Substitutions in a minibinder against GldH

The target, gliding motility lipoprotein GldH from a Bacteroidales bacterium: MFLKNHKWFFAVLASLLFLHTGCSAPSSAQRELVVPAVWEKGHKLTLQLSLPQLNTRYCVFLDLRVSKEYPYDYLSVVLTYAPEALSSARGQPSTDTLWLPLLPQQALRSGQFLDYRLPVNTDGIWASDSVFYWQMEHNMPQASLRGLLKAGILMKMQENGEK

The starting binder, 90 residues long: SRYFPFAGLGGAIYLITEEGELYELKAPPEAADQLSPDSPVYRYMMIRRAARRALRRLKRRARKEGSPELKRVYREAKRFFRKNRFRLPR

Here is the predicted structure of the unmutated complex.
């Protein structure tokens, strides 16, 4: 009786722990890097993400940390991305040119910084490989860009039935 | 929400939301050159139905508030979208 109850209790406890780990189970991959103090046009920032699951769609967000002294209310970037297995497919990477508003109400304040999480692909990217490569370069009119501190990519699994 | 950037006369840069909110953006000189028909921001501007709704909401707001400035910006937005091959729905 007691052995049987303790085994059942541990099975129930393990199931409850699985539910909590299921709520915290990885459903996203995120990587960011420090932006050069002077970001020259044509300078590509490269990010590699290891995805938690294959054969599913990921929504994409651009994460930015911006100095409060950044002088503009937008950022234009060129994103180039491909799965690691692209060489076997002989395909070309995808390139998107984005024009991203940096509105104050979209930012989280962090001391002297503004943090943004901007949706850049909500339709989703099909992940056929566990590793994705991203390249980012600025597309502002000037050659040298200052005021960006960090830039990153978040790939988050697209939730089924969430519309 | 979707955003519809446009350049006004004199190169001022604006953003209108699907809800009809209007923002004037701080932008570098010549930013308007990025908002041409050959610009790679194409994907945000090809959703004509959403842009039409934003324009109508801006027009309605300009009338309700009686703002000559909002009416001017509305005309500039309409001119920009027409020039960049957004046909306004009938």
């Amino acid at each position: 009786m007691f052995l049987k109850n303790h085994k059942w209790f541990f099975a129930v406890l393990a199931s409850l722990l699985f539910l909590h780990t299921g709520c915290s189970a990885p459903s996203s991959a995120q990587r960011e890097l420090v932006v050069p103090a002077v970001w020259e046009k044509g300078h590509k920032l490269t990010l590699q993400l290891s995805l938690p699951q294959l054969n599913t769609r990921y929504c994409v967000f651009l994460d930015l940390r911006v100095s409060k002294e950044y002088p503009y209310d937008y950022l234009s970037v060129v994103l180039t991305y491909a799965p690691e297995a692209l060489s076997s497919a002989r395909g070309q990477p995808s390139t998107d040119t984005l024009w991203l508003p940096l509105l104050p109400q979209q930012a989280l304040r962090s001391g002297q910084f503004l943090d943004y999480r901007l949706p850049v692909n909500t339709d989703g990217i099909w992940a056929s490989d566990s590793v994705f490569y991203w390249q980012m370069e600025h597309n502002m009119p000037q050659a040298s860009l200052r005021g960006l501190l960090k830039a990153g990519i978040l790939m988050k699994m697209q939730e089924n039935g969430e519309k | 929400s979707r955003y519809f950037p446009f350049a006004g006369l004199g190169g001022a840069i604006y953003l209108i939301t699907e809800e009809g909110e209007l923002y004037e953006l701080k932008a570098p000189p010549e930013a308007a050159d990025q908002l041409s028909p050959d610009s790679p921001v194409y994907r945000y501007m090809m959703i004509r139905r959403a842009a039409r709704r934003a324009l109508r909401r801006l027009k309605r707001r300009a009338r309700k508030e009686g703002s000559p400035e909002l009416k001017r910006v509305y005309r500039e937005a309409k001119r920009f979208f027409r020039k960049n091959r957004f046909r306004l729905p009938r």

The site centres on target strand residues Y74, T97, W99 and P101, a largely aromatic and nonpolar surface. Around them lie the target's P71–D73 and N139–Q142 loops, L103 and Q105, and a patch including P119 and D123. The starting binder meets the site with three strands and the loop that follows them. All structures and outcomes here come from computation, and none is measured experimentally. Each mutant is made from the baseline, the best design so far, and compared with it.

1. L25→I/E30→K/A31→M. Binder L25, in strand 3, rests on target D73 and W99. In the binder's loop, E30 grazes target P141 and A31 lies against target Y74. The mutant is predicted to engage GldH far less tightly than the baseline does. No reliable binding geometry emerges, so contacts cannot show which substitution is responsible. The starting design stays.

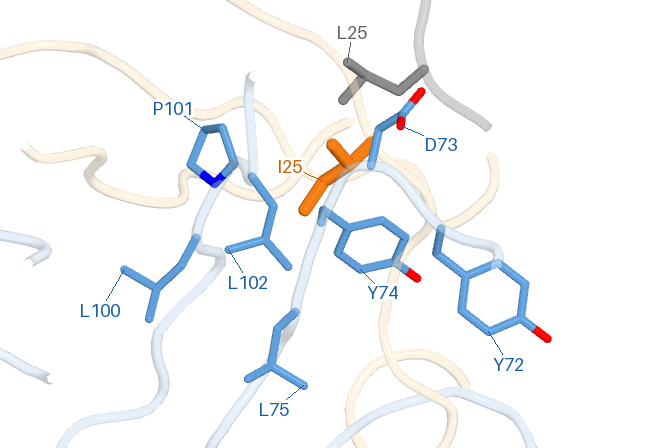
L25→I superposed on the baseline pose near target D73, Y74 and P101, with the old side chain gray, the new one orange and target residues blue. Dashes in these pictures mark polar contacts in a single prediction; some don't hold up in repeat predictions, and the text doesn't count them.

2. A7→P. Binder A7, in strand 1, has no lasting contact with the target. Following this substitution, predicted binding is much stronger. The proline makes no steady contact either, and binder Q34 loses its hydrogen bond to target Y74, so contacts do not explain the gain. Proline may restrict the backbone to a shape that suits binding. This mutant becomes the baseline.

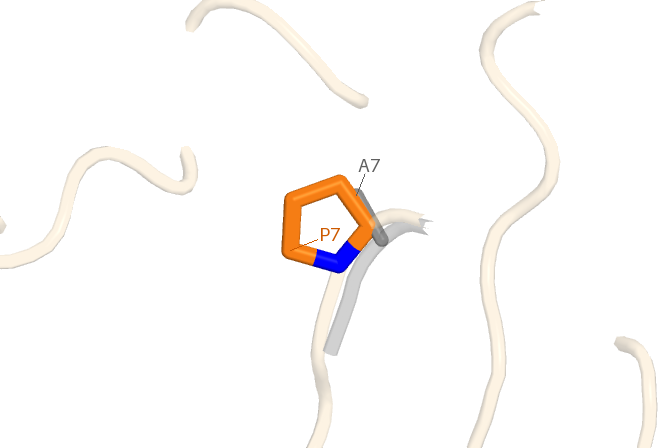
A7→P, with no target residue near enough to draw.

3. L25→H/A27→L/E30→R. Binder L25 touches target D73, loop residue A27 sits against target Y74, and E30 skims target P141. Together, these substitutions are predicted to hurt binding badly, and the complex cannot be modelled with confidence. A polar ring at 25 or extra bulk at 27 might disturb the fit, but neither is tested alone. The baseline stays.

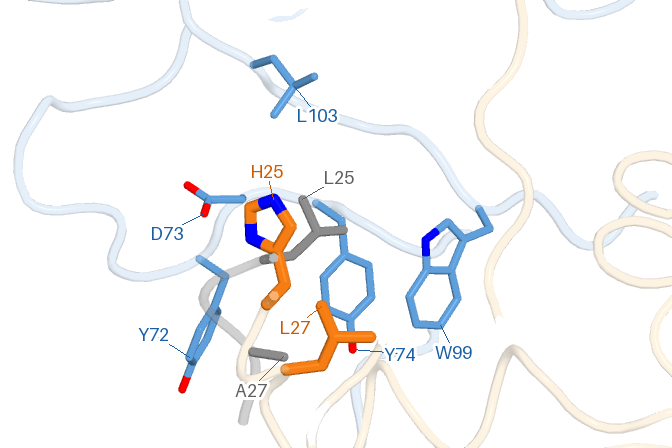
L25→H and A27→L superposed on the baseline pose, with target Y72, D73, Y74 and W99.

4. Y3→V. Binder Y3, in strand 1, lies against target P101. Introducing valine sharply lowers predicted affinity. V3 still reaches that proline, and binder L25 gains contact with target Y74. However, binder Y23 loses its hydrogen bond to target Q105, and binder P40 and V41 leave target T97 and W99. The large aromatic side chain probably helps seat the wider interface, and Y3 is retained.

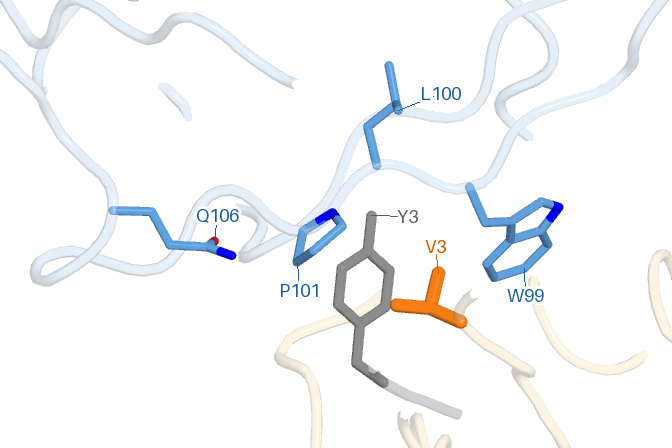
Y3→V beside target W99, L100, P101 and Q106.

5. K26→R/Y44→N. Binder K26, in strand 3, lies against target D73 and hydrogen-bonds to it through the main chain, while loop residue Y44 has no steady target contact. The mutant is predicted to engage GldH more tightly than the baseline does. R26 keeps the backbone bonds and adds a salt bridge to target D73, and N44 just reaches target D96. Either substitution could account for the gain, and both are carried forward.

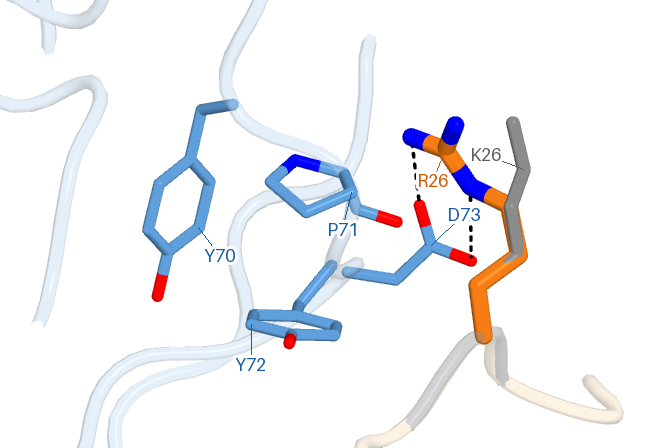
K26→R beside target Y70, P71, Y72 and D73.

6. R26→Q. Binder R26 holds target D73 through backbone hydrogen bonds, packing and the salt bridge. After the change, modelled binding is about as strong as before. Q26 keeps everything but the salt bridge, while a baseline hydrogen bond from binder Y3 to the backbone of target W99 disappears. The positive charge at 26 therefore seems dispensable. With no clear gain, R26 stays.

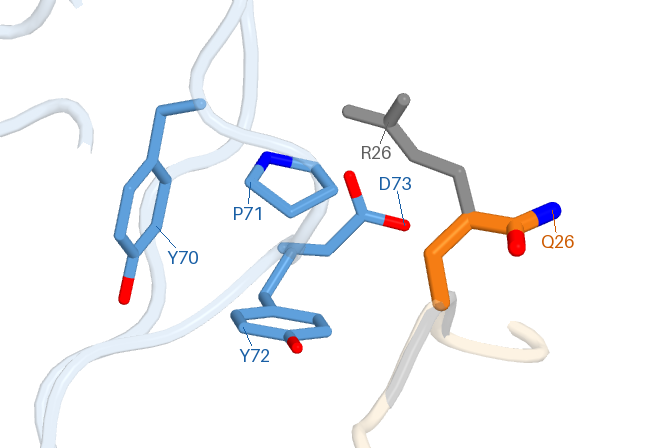
R26→Q beside target Y70, P71, Y72 and D73.

7. L15→F. Binder L15, in strand 2, nestles against target W99 and P101. This substitution is predicted to hurt binding. F15 keeps both contacts and adds target Y74, and other contacts form elsewhere, but binder L25 comes off target W99 and binder Y3 loses its bond to that residue's backbone. The larger ring may displace its neighbours, giving more contacts but a poorer fit. L15 stays.

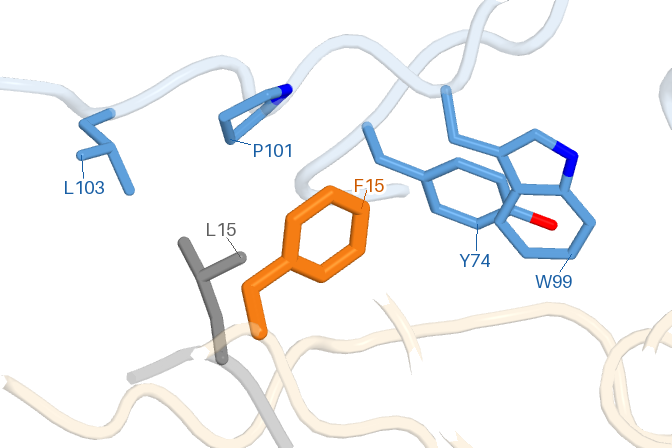
L15→F among target Y74, W99, P101 and L103.

8. P5→L/R26→K/V41→N. Binder P5, in strand 1, and V41, in the loop, both rest on target W99, while R26 pairs with target D73. Introducing the three substitutions decreases computed affinity. L5 still meets the tryptophan, K26 keeps the backbone bonds without the salt bridge, and N41 only brushes target T97 and W99. Binder L25 also leaves the tryptophan as binder L35 moves onto it. A polar amide at 41 plausibly covers the indole poorly, though its effect is not isolated. The baseline stays.

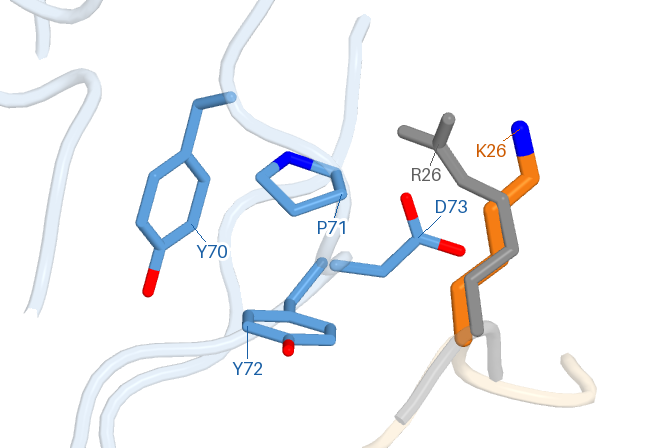
R26→K beside target Y70, P71, Y72 and D73.

9. Y3→M/L35→F. Binder Y3 bonds to the backbone of target W99 and covers target P101, while loop residue L35 lightly touches the tryptophan. The mutant is expected to engage GldH far less tightly than the baseline does. M3 contacts target P101, L103 and Q106, and F35 settles on target W99, but methionine cannot replace the tyrosine's hydrogen bond. The result fits a preference for tyrosine at 3, although F35 may contribute. Neither is kept.

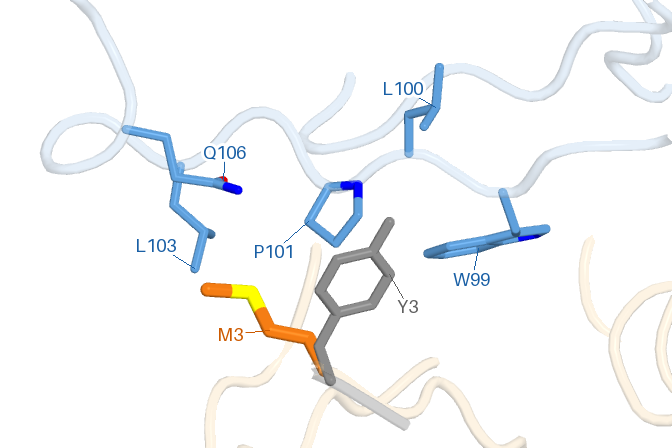
Y3→M with target W99, P101, L103 and Q106.

10. E24→K/R26→I/P28→Y. In binder strand 3, E24 grazes target D73 and R26 bonds to it. Binder P28, in the loop, fits among target Y72, Y74, M140, P141 and Q142. Following these substitutions, predicted binding is much weaker, and the binder has no dependable placement. Tyrosine may be too large for the proline's niche, but the three effects cannot be separated. The baseline stays.

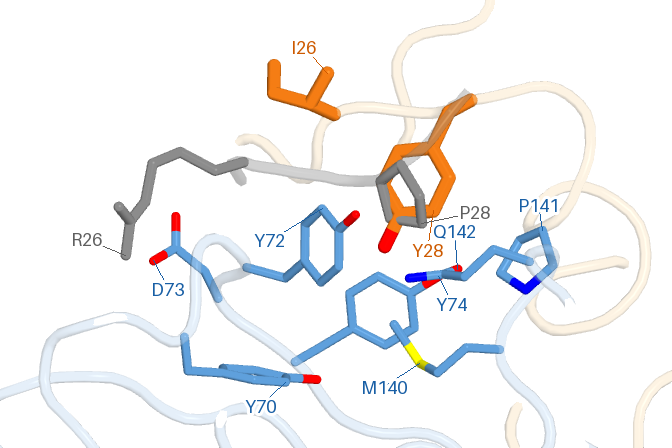
P28→Y and R26→I superposed on the baseline pose, with target Y72, D73, Y74, M140, P141 and Q142.

11. L15→Q. Binder L15 presents a nonpolar surface to target W99 and P101. Glutamine here is predicted to hurt binding severely. Q15 keeps the proline contact but loses the tryptophan, which binder L35 now touches. Burying an amide without a hydrogen-bond partner is a likely cost. L15 stays.

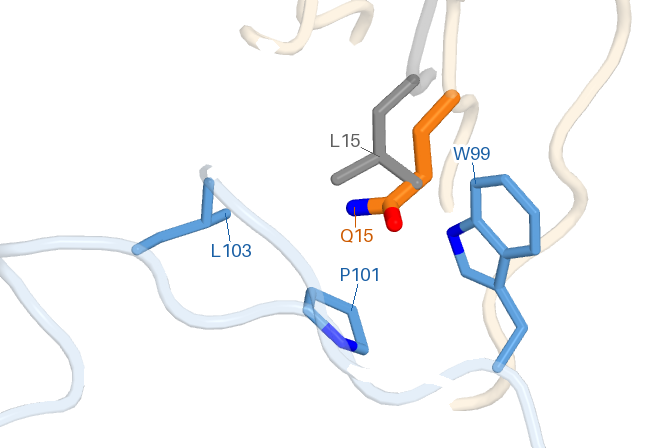
L15→Q beside target W99, P101 and L103.

12. L15→T. The same binder leucine, spanning target W99 and P101, gives way to a shorter, branched residue. Introducing threonine lowers predicted affinity. T15 scarcely reaches target P101 and misses W99, while binder Y3 trades its bond to the target W99 backbone for one to target Q106. Threonine is probably too small and polar to fill this space. L15 stays.

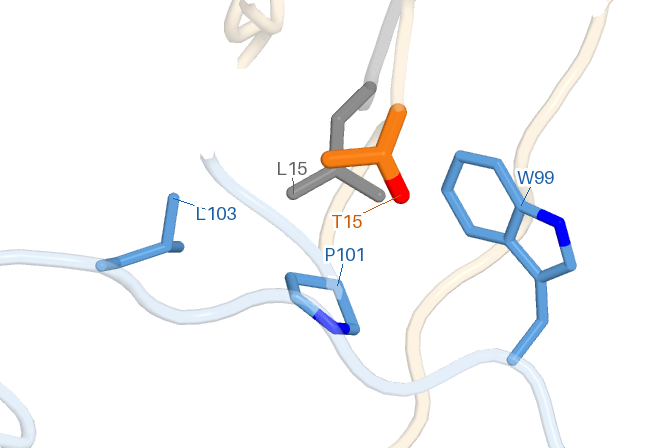
L15→T beside target W99, P101 and L103.

13. Q34→N. Binder Q34, in the loop, hydrogen-bonds to the backbone of target N139 and leans on target P141. The mutant is predicted to engage GldH about as tightly as the baseline does. The shorter N34 loses the bond and only skims target N139, M140 and P141, suggesting that these glutamine contacts add little. The baseline keeps Q34.

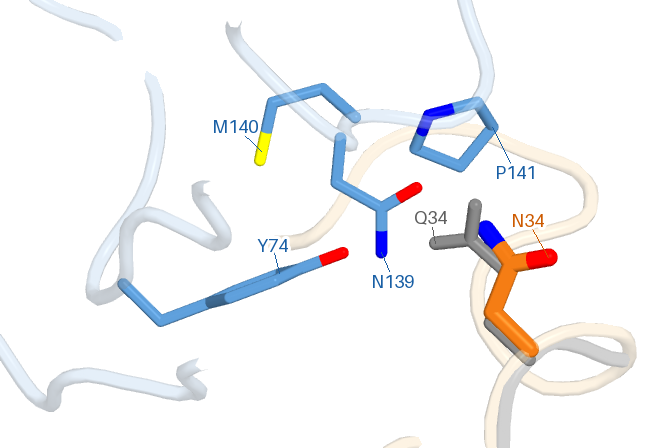
Q34→N near target Y74, N139, M140 and P141.

14. Y3→L/A31→L. Binder Y3 meets target P101 and the W99 backbone, while A31 makes only glancing contact with target Y74 and P141. After both changes, computed binding is far weaker, with no trustworthy model of the complex. Losing the tyrosine is a plausible cause, given Y3→V, but crowding at 31 could also matter. The baseline stays.

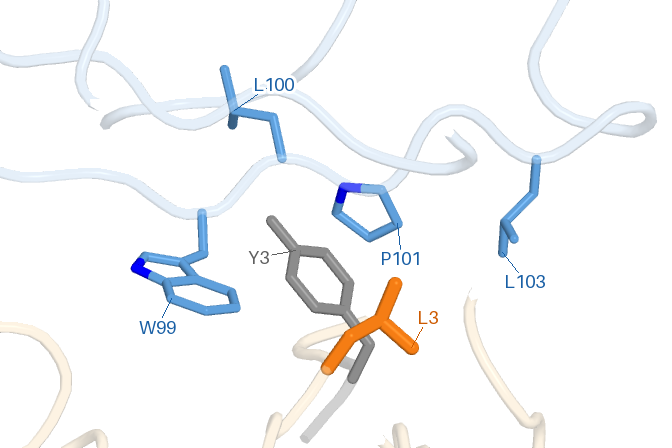
Y3→L superposed on the baseline pose, with target W99, L100, P101 and L103.

15. R26→K/V41→I/R63→K. Binder R26 pairs with target D73, V41 rests on target W99, and R63, in the helix, has no lasting target contact. This combination is predicted to help binding. K26 keeps the backbone bonds without the salt bridge, I41 stays on the tryptophan, and K63 makes no steady contact. Elsewhere in the helix, binder M46 now meets target P119 and binder R49 forms a salt bridge with target D123. The larger isoleucine may improve packing and shift the helix, but no substitution can be credited alone. All three enter the baseline.

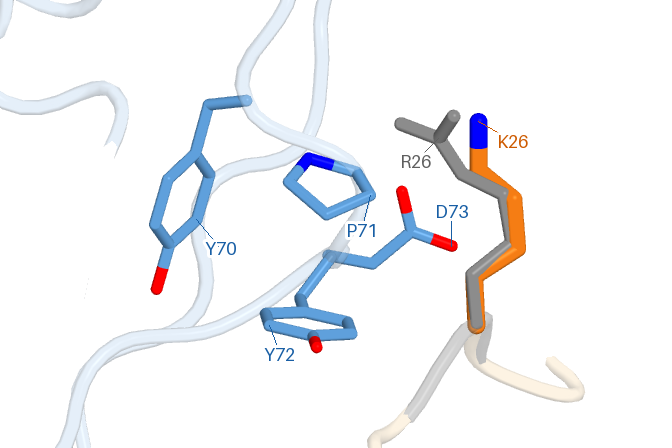
R26→K with target Y70, P71, Y72 and D73.

16. E24→A/I47→F/R49→N. Binder E24 grazes target D73. In the binder's helix, I47 brushes target W99 and R49 pairs with target D123. Introducing these substitutions decreases modelled affinity. A24 remains marginal, and neither F47 nor N49 holds a steady contact. Binder Y3 and Y23 lose their hydrogen bonds to the target, and packing along the strands rearranges. The missing salt bridge may contribute, as may these wider shifts. The baseline stays.

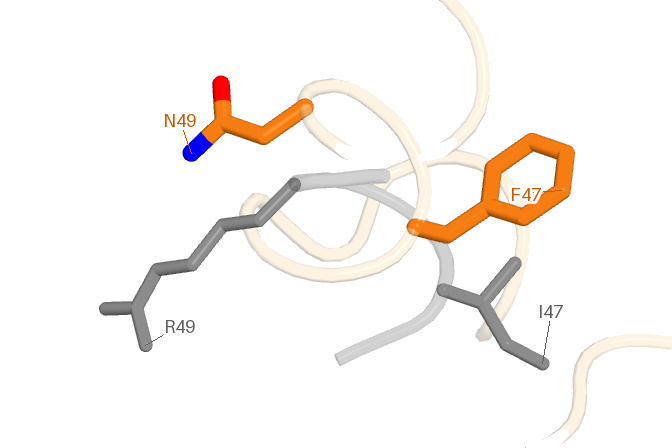
R49→N and I47→F, with the baseline binder superposed on the mutant's pose and no target residue near enough to draw.

17. K26→E/Q34→R. Binder K26 bonds through its backbone to target D73, and Q34 contacts target N139 and P141. Following these substitutions, predicted binding is much weaker, and no reliable bound arrangement is found. Glutamate may be repelled by target D73, or arginine may fit poorly at 34. Neither is kept.

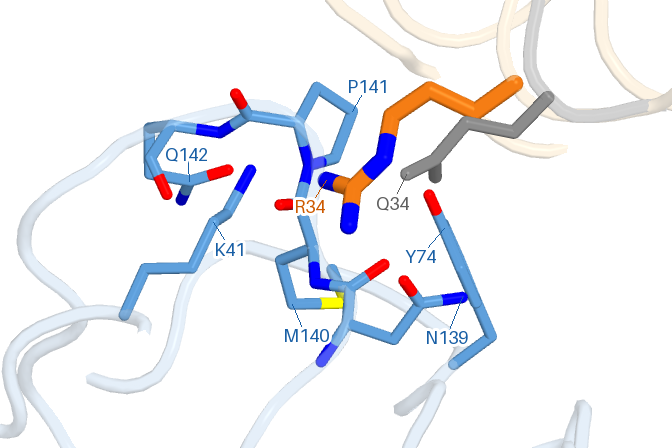
Q34→R superposed on the baseline pose, with target Y74, N139, M140, P141 and Q142.

The best design is mutant 15, which carries A7→P/V41→I/Y44→N/R63→K relative to the start, with position 26 back at lysine. It is predicted to bind far better than the starting design, and its interface is modelled with confidence.

Its sequence: SRYFPFPGLGGAIYLITEEGELYELKAPPEAADQLSPDSPIYRNMMIRRAARRALRRLKRRAKKEGSPELKRVYREAKRFFRKNRFRLPR

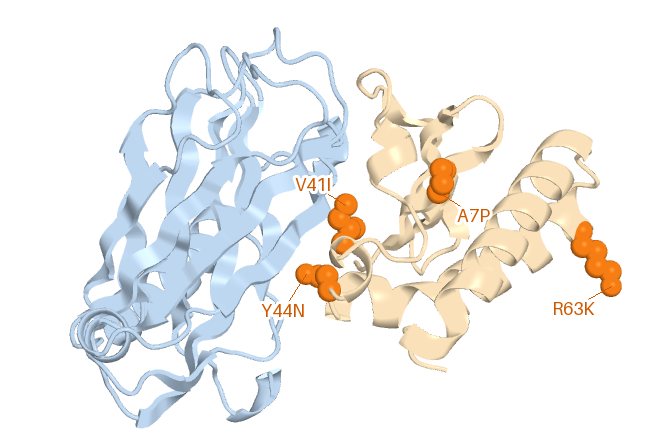
The whole final complex, with the target pale blue, the binder pale orange and side chains that differ from the start shown as orange spheres.

The predictions favor a binder that covers target W99 and P101 with closely fitting, mostly nonpolar side chains. The clearest preferences are tyrosine at binder position 3, which offers both a ring and a hydrogen bond, and leucine at 15, where larger, smaller and polar replacements all fare worse. Binder P5, L25 and I41 complete the cover, although they are changed only in combinations. Proline at binder position 7 is strongly favored despite making no steady contact.

Around this core, the favored design pairs the backbone of binder residue 26 with target D73 and keeps compact A27 and P28 against target Y74. It also joins binder Y23 to target Q105, binder M46 to target P119 and binder R49 to target D123. Lysine, arginine or glutamine appears acceptable at binder position 26, as does glutamine or asparagine at 34. On the weaker evidence of combined substitutions, the predictions argue against an acid at 26, a polar residue at 41 and added bulk at 27, 28 or 31.